# Replacements in a minibinder against a halobacterial sugar metabolism cluster protein

The target was a sugar metabolism cluster protein from Halobacteria, possibly a single domain of it. Its site combined one face of a helix with neighbouring strands and loops.

Target sequence: MPATVAYREQAEKPDGSRYEMIAWQVPESEEFPQGLKYSFQYINPDGDTLLRYDNSPYHRDIGRHHRHAPDGEITQLEFTGLAELIDDFQNEVTEIYEQRTD

Starting minibinder, 94 residues: GSEAERKLKKNPVLAASFRGQIRFFFKDDPKKQAELWSLLVNGNLEEFEKAIEARFKKRLAKLEKEKTAKAEKEKERLKRYYQIFQVFFPSFLQ

A model of the two together, with the target as the first chain:
């Protein structure tokens, strides 16, 4: 399936936690009817997911755009554009990091 | 309706992306934001693209003069928004 990377960024924090963001332009399909797929994840040094934003089909009954909180709660995101979504994710990563290292 | 308007109605993700771009580049200027949205919806695509590019260049030049850590963070954010615009806008033209 031909997909084009629209955005990719990854970084490691001083405490060994890390985030990975990738977004693709993909062919329009039933799974991705607007042609966008993304997966952003922030992971602690032990490999546990601390935050995730994605639009995978596995949680479609919650909404197309989902946020996975540090406590495991999955909620709907309002999609306001890819660039704003990236901003929101990075801001929340920073908040979680600062609370954990405060 | 224009063809651009039809494309935006059929693709809410793309429409949201352009609204976010307009909101970012013309922050605190709702009159200009509305003007830019009208350009897009009415199919004035070259003028729309030139307006985004011009605003990017103007804001970047101002940030280059400021020489602070805050200015460097805003510059990186500005470049990210423009990079994403450059990915989505050409595919919208097709």
């Amino acid at each position: 399936m031909p997909a084009t990377v629209a955005y990719r960024e990854q970084a490691e924090k001083p405490d060994g936690s890390r985030y990975e963001m990738i977004a693709w332009q993909v062919p329009e399909s039933e799974e991705f009817p607007q042609g966008l797929k993304y997966s952003f994840q922030y992971i602690n040094p032990d490999g546990d997911t601390l935050l995730r934003y994605d639009n995978s089909p596995y949680h479609r009954d919650i909404g197309r755009h989902h946020r996975h909180a540090p406590d495991g709660e999955i909620t709907q995101l309002e999609f306001t554009g890819l660039a704003e979504l990236i901003d929101d994710f990075q801001n929340e990563v920073t908040e979680i990091y600062e609370q954990r290292t405060d | 309706g224009s063809e651009a308007e039809r494309k935006l109605k059929k693709n809410p993700v793309l429409a949201a992306s352009f609204r976010g771009q307009i909101r970012f580049f013309f922050k605190d200027d709702p009159k200009k934001q509305a003007e830019l949205w009208s350009l897009l919806v009415n199919g004035n695509l070259e003028e729309f693209e030139k307006a985004i590019e011009a605003r990017f260049k103007k804001r970047l030049a101002k940030l280059e003069k400021e020489k602070t850590a805050k200015a460097e963070k805003e510059k990186e954010r500005l470049k990210r928004y423009y990079q994403i615009f450059q990915v989505f806008f050409p595919s919208f033209l097709q």

The target helix presented Leu82, Ala83 and Ile86 beside acidic Glu84 and Asp87. The strands supplied Ala6, Tyr7 and Gln25, and the loops Gln34, Phe79 and Thr80. The binder faced them with its second helix (including positions 12 to 23), the loop just before it, and its fifth helix (including positions 77 to 93).

Every structure and effect described here came from computational prediction, and none was measured. Each candidate was built on the current lead, initially the starting design.

## Candidate 1

The binder received histidine in place of Asn11, valine in place of Arg80 and leucine in place of Ile84. On the target, Asn11 had hydrogen-bonded to the Gln34 backbone, Arg80 had paired with Asp87, and Ile84 had rested against Tyr7, Leu82 and Ala83. After these replacements, the binder showed a predicted loss in affinity relative to the current lead. No reliable pose emerged, and the loss could not be assigned to any one change.

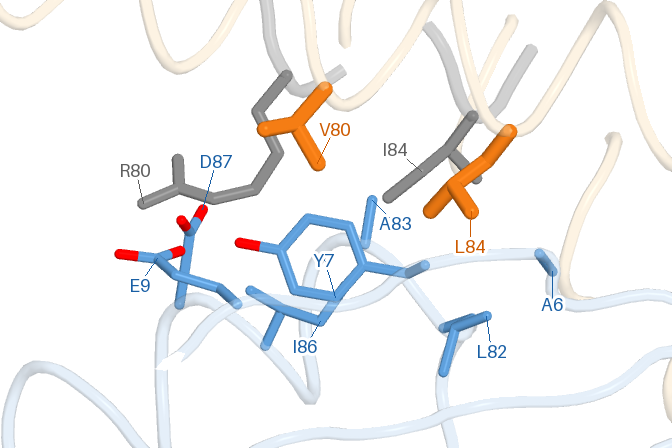
Leucine in place of Ile84 and valine in place of Arg80 near target Tyr7, Leu82 and Asp87, with old side chains gray, new ones orange and target residues blue. Only one of the repeated predictions is pictured each time, with dashes for its possible hydrogen bonds; the discussion ignores those that don't recur across predictions.

## Candidate 2

Arginine was put in place of binder Tyr81, which had lain against target Ala83 and hydrogen-bonded to Asp87. Modelling suggested that this hindered recognition of the target. The binder's placement became uncertain, so positive charge near the acidic residues was apparently no substitute for the ring.

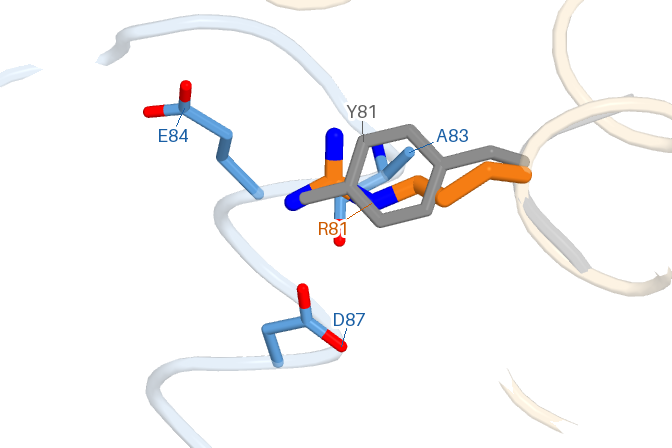
Arginine in place of Tyr81, laid onto the earlier design's pose, with target Ala83, Glu84 and Asp87.

## Candidate 3

Glutamate went in place of binder Tyr81, again removing the ring beside target Ala83 and Asp87. This seemed to diminish predicted affinity. Repulsion from target Glu84 and Asp87 was plausible, but there was no dependable pose to confirm it.

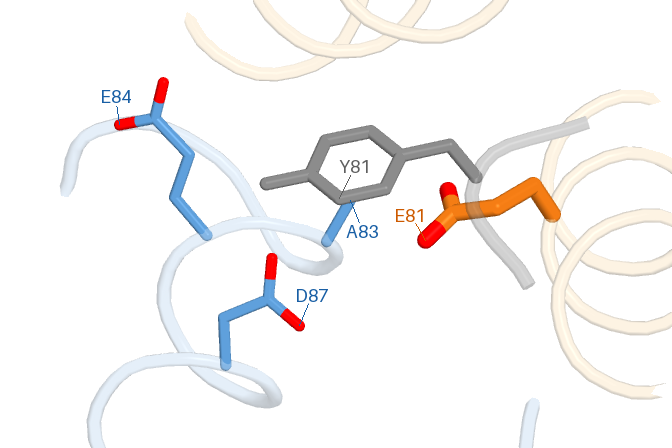
Glutamate in place of Tyr81, with target Ala83, Glu84 and Asp87.

## Candidate 4

Glycine in place of Asn11 removed the binder loop side chain that had bonded to the backbone of target Gln34. The mutant was expected to bind less avidly than the current lead. Its pose was unresolved; losing the amide and loosening the loop may both have contributed.

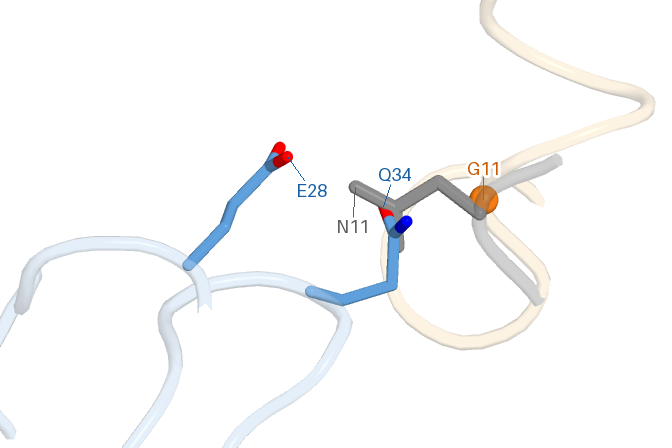
Glycine in place of Asn11, with target Glu28 and Gln34.

## Candidate 5

Leucine went in place of binder Arg80, which had touched target Tyr7 and Ile86, hydrogen-bonded to Tyr7 and Gln90, and formed a salt bridge with Asp87. Applied to the current lead, the replacement was predicted to be about binding-neutral, and it was not kept. Leucine lay against Tyr7, Ile86 and Asp87, while binder Ile84 gained contact with Ile86 and Tyr81 lost its hold on Asp87. Nonpolar packing probably offset the missing polar bonds.

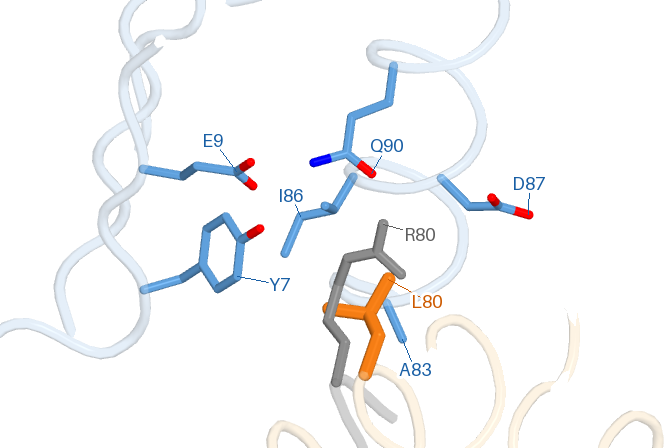
Leucine in place of Arg80, with target Tyr7, Ile86, Asp87 and Gln90.

## Candidate 6

Aspartate was put in place of binder Ile84, which had nestled among target Tyr7, Leu82 and Ala83. After this replacement, the binder showed a large loss in computed affinity. It could not be placed reliably, probably because burying a carboxylate in that nonpolar patch would strip it of water without providing a charged partner.

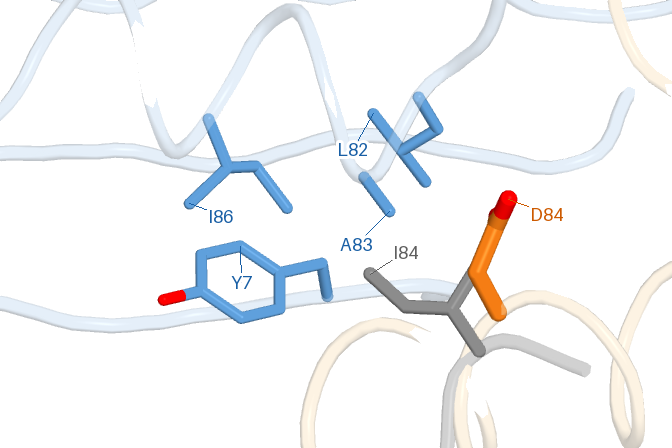
Aspartate in place of Ile84, with target Tyr7, Leu82, Ala83 and Ile86.

## Candidate 7

Glycine went in place of binder Arg77, a salt-bridge partner of target Asp87. Our model suggested that this hindered recognition, and it gave no trustworthy pose. Glycine could not form the charge pair and may also have destabilized the fifth helix.

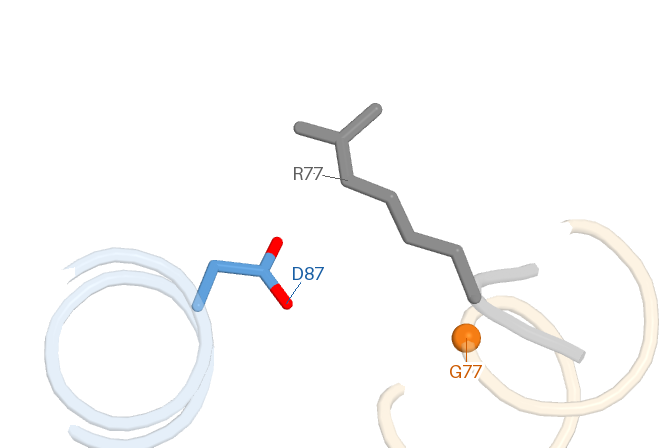
Glycine in place of Arg77, with target Asp87.

## Candidate 8

The binder carried phenylalanine in place of Ala16, serine in place of Gly20 and serine in place of Arg80. On the target, Ala16 had sat against Phe79 and Thr80, Gly20 had grazed Thr80 and Glu84, and Arg80 had spanned Tyr7, Ile86, Asp87 and Gln90. The combination seemed to diminish predicted affinity sharply and left the pose undefined. Crowding at position 16 or lost packing at 80 could have been responsible, but neither was isolated.

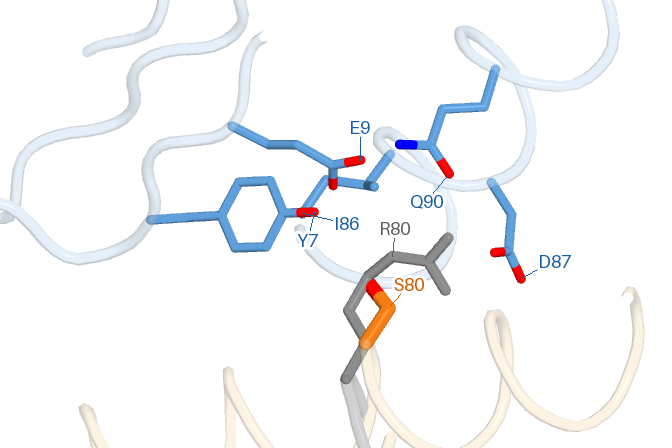
Serine in place of Arg80, with target Tyr7, Ile86, Asp87 and Gln90.

## Candidate 9

This binder had aspartate in place of Ser17, isoleucine in place of Arg77 and alanine in place of Val87. Ser17 had brushed target Phe79, Gly81 and Leu82, Arg77 had paired with Asp87, and Val87 had touched Ala6. The mutant was predicted to bind less avidly than the current lead. No clear pose was available, although removing the Arg77 salt bridge offered an explanation consistent with candidate 7.

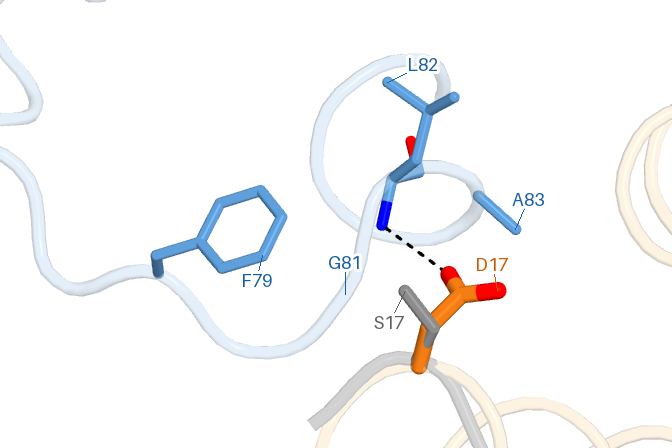
Aspartate in place of Ser17, with target Phe79, Gly81, Leu82 and Ala83.

## Candidate 10

Lysine went in place of binder Val87, which had rested on target Ala6. Applied to the current lead, it disfavored modelled binding. The new contacts were uncertain, but a long, charged side chain probably suited this small nonpolar spot poorly.

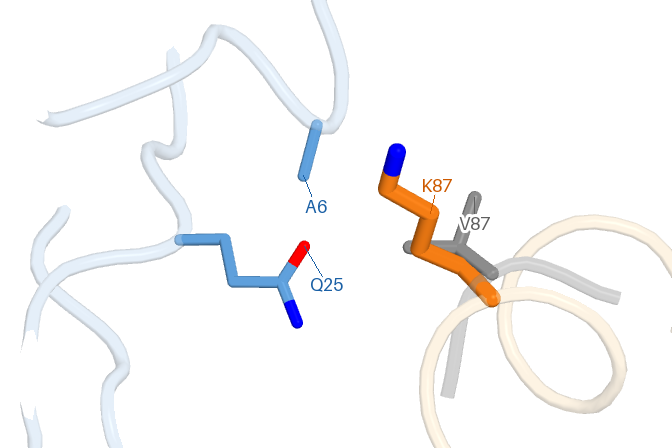
Lysine in place of Val87, with target Ala6 and Gln25.

## Candidate 11

The binder received lysine in place of Arg23, methionine in place of Arg77 and alanine in place of Tyr81. Arg23 had formed a salt bridge with target Glu84, and the other two had engaged Asp87. After these replacements, predicted affinity fell below that of the current lead. With no settled pose, a weaker hold on the target's acidic helix face remained only an inference.

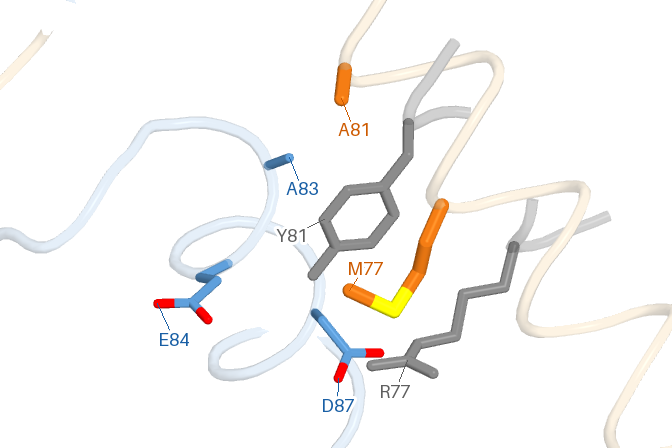
Alanine in place of Tyr81 and methionine in place of Arg77, with target Ala83, Glu84 and Asp87.

## Candidate 12

Serine was put in place of binder Gln21, which had only skimmed target Ala83. Modelling suggested that recognition was essentially unaffected, and the current lead stayed. Serine made no consistent target contact, so little had apparently been lost.

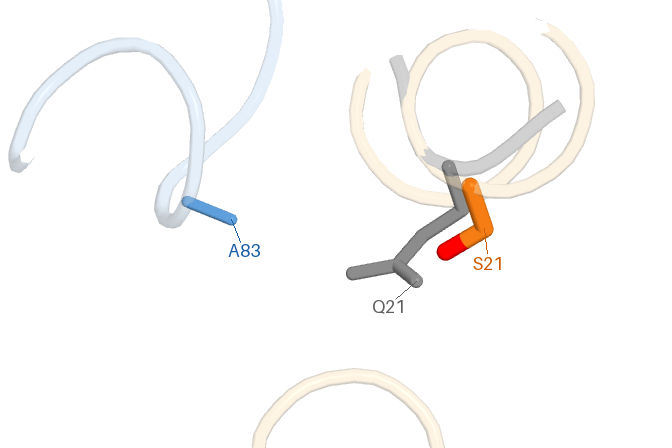
Serine in place of Gln21, with target Ala83.

## Candidate 13

Aspartate went in place of Pro12, which had leaned on target Gln34 from the start of the binder's second helix. This seemed to enhance predicted affinity greatly, and the candidate became the current lead. Asp12 hydrogen-bonded to Gln34, probably securing that loop better than simple contact had. Aspartate also generally suits the amino end of a helix.

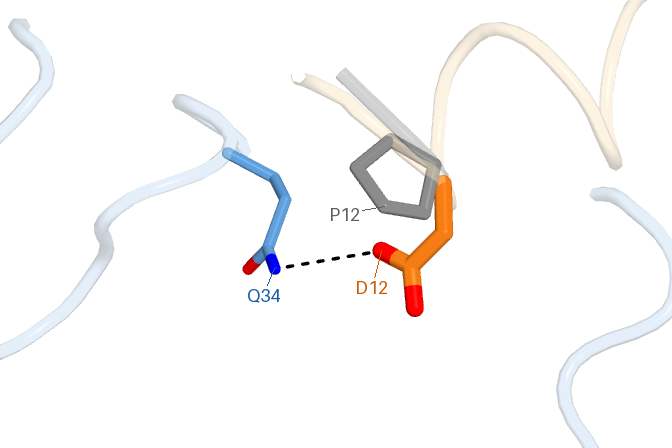
Aspartate in place of Pro12, with target Gln34.

## Candidate 14

Asparagine was put in place of binder Ser17, which had made only glancing contact with target Phe79, Gly81 and Leu82. The mutant was expected to bind far more avidly than the current lead, so Asn17 was carried forward with Asp12. It hydrogen-bonded to the backbone of target Leu82, likely because it reached farther than serine. The similarly sized aspartate in candidate 9 offered no clean comparison, having come with other replacements on an earlier lead.

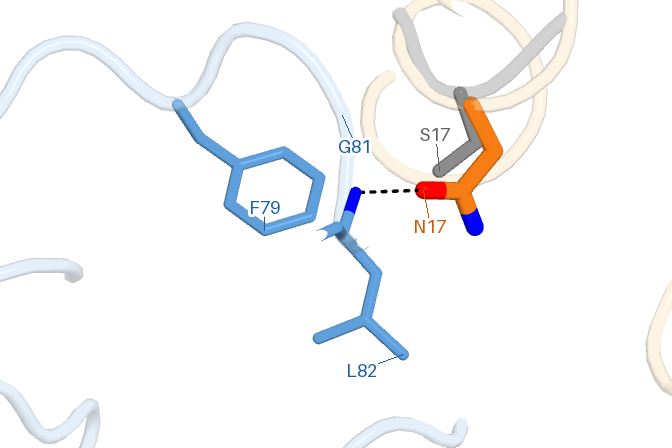
Asparagine in place of Ser17, with target Phe79, Gly81 and Leu82.

## Candidate 15

The binder carried histidine in place of Arg80, leucine in place of Phe88 and lysine in place of Ser91. Arg80 had engaged target Tyr7, Ile86, Asp87 and Gln90, while Phe88 had grazed target Gln25 and Ser91 had hydrogen-bonded to it. Applied to the current lead, the set strongly disfavored predicted binding.

His80 retained packing and bonded to the target's Ala83 backbone, but made no salt bridge. Leu88 still grazed Gln25, and Lys91 touched it without a hydrogen bond. Binder Tyr81 also let go of Asp87, so several polar losses may have added up.

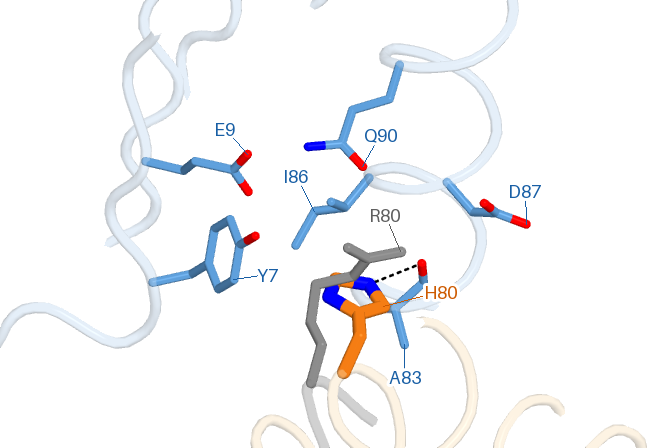
Histidine in place of Arg80, with target Tyr7, Ala83, Ile86 and Asp87.

## Candidate 16

Threonine went in place of binder Ser91, the hydrogen-bond partner of target Gln25. After this replacement, the binder showed approximate parity in computed affinity with the current lead, and serine was retained. Threonine made the same bond, suggesting that either small hydroxyl side chain could serve.

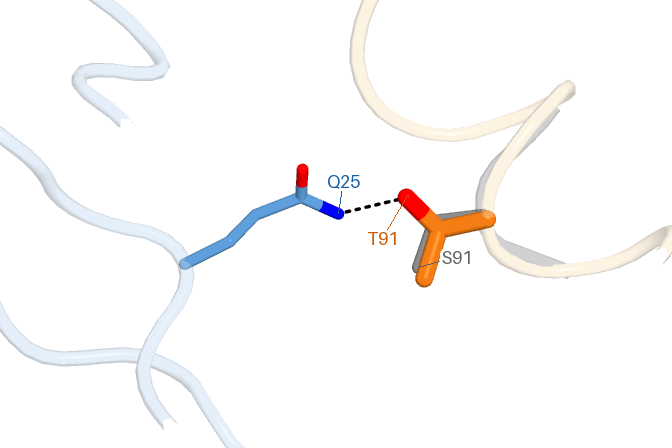
Threonine in place of Ser91, with target Gln25.

## Candidate 17

This binder had alanine in place of Val13, methionine in place of Gln21 and glutamine in place of Arg23. On the target, Val13 had fitted against Gln34, Leu36 and Phe79, Gln21 had skimmed Ala83, and Arg23 had bonded to Glu84 and the Thr80 backbone. Our model suggested that the combination hindered recognition. Ala13 no longer reached Leu36, and neither Met21 nor Gln23 held a lasting contact. These losses, with others at binder Tyr81 and Ile84, probably outweighed the contacts gained elsewhere.

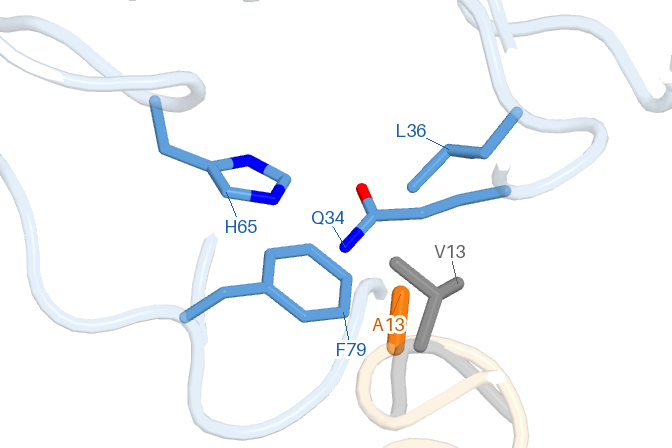
Alanine in place of Val13, with target Gln34, Leu36, His65 and Phe79.

## Candidate 18

The binder received glutamate in place of Tyr81, leucine in place of Gln86 and alanine in place of Leu93. Tyr81 had engaged target Ala83 and Asp87, while the other two had lacked persistent target contacts. Together the replacements seemed to enhance predicted affinity, and all three entered the current lead.

Glu81 touched only Ala83, and binder Leu86 and Ala93 stayed off the interface. Binder Asn17, Arg80 and Val87 gained contacts with target Phe79, the Ala83 backbone and Thr4, respectively, while others lapsed, including that of Arg80 with Gln90. These shifts did not clearly explain the gain. Glutamate alone had fared worse in candidate 3, so its companions or the changed lead may have mattered.

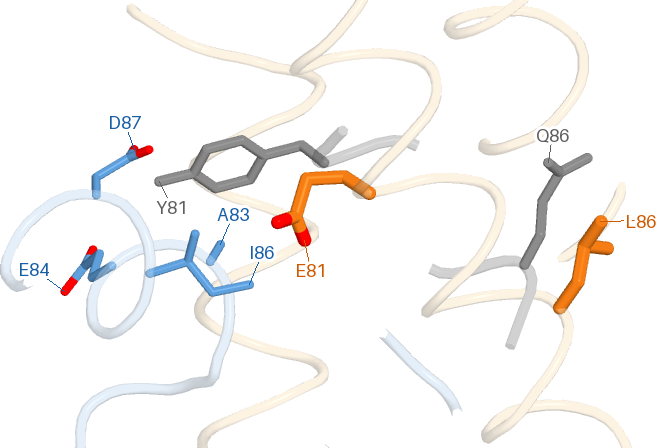
Glutamate in place of Tyr81 and leucine in place of Gln86, with target Ala83, Glu84, Ile86 and Asp87.

## Candidate 19

Glutamine was put in place of binder Ser91, which had still hydrogen-bonded to target Gln25. The mutant was predicted to bind far less avidly than the current lead and was dropped. Gln91 merely brushed Gln25, and binder Arg23, Ile84 and Phe88 lost contacts with target Thr80, Tyr7 and Leu82, respectively. The longer side chain probably fitted poorly where serine and threonine had, shifting the wider interface.

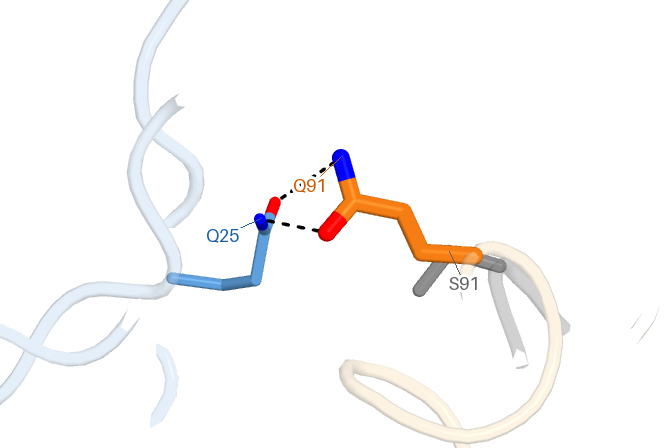
Glutamine in place of Ser91, with target Gln25.

## The resulting design

Candidate 18 was the best overall, with a confidently modelled interface and far better predicted binding than the start. It carried Asp12, Asn17, Glu81, Leu86 and Ala93.

Final sequence: GSEAERKLKKNDVLAANFRGQIRFFFKDDPKKQAELWSLLVNGNLEEFEKAIEARFKKRLAKLEKEKTAKAEKEKERLKREYQIFLVFFPSFAQ

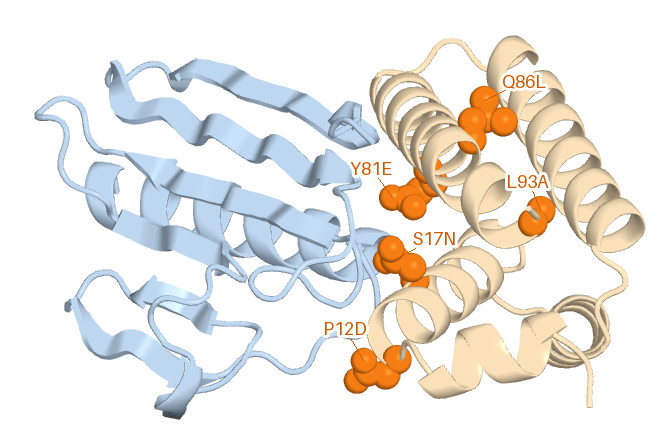
The whole final complex, with the target pale blue, the binder pale orange and side chains that differ from the start as orange spheres.

## What the predictions favored

Around the binder's second helix, the predictions favored short polar side chains with hydrogen-bond partners: Asn11 and Asp12 at target Gln34, and Asn17 at the Leu82 backbone. Val13 and Ala16 covered target Phe79, and Arg23 paired with Glu84, although none of these three was varied alone.

Along the fifth helix, they favored arginine at 77 opposite target Asp87, nonpolar side chains at 84 and 87 against Tyr7 and Ala6, and serine or threonine at 91 beside Gln25. Position 80 accepted arginine or leucine against target Tyr7 and Ile86, while the preference at 81 appeared to depend on context. The clearest things to avoid in the binder were charge in the nonpolar contacts (aspartate at 84, lysine at 87), glycine at 11 or 77, and a long side chain at 91.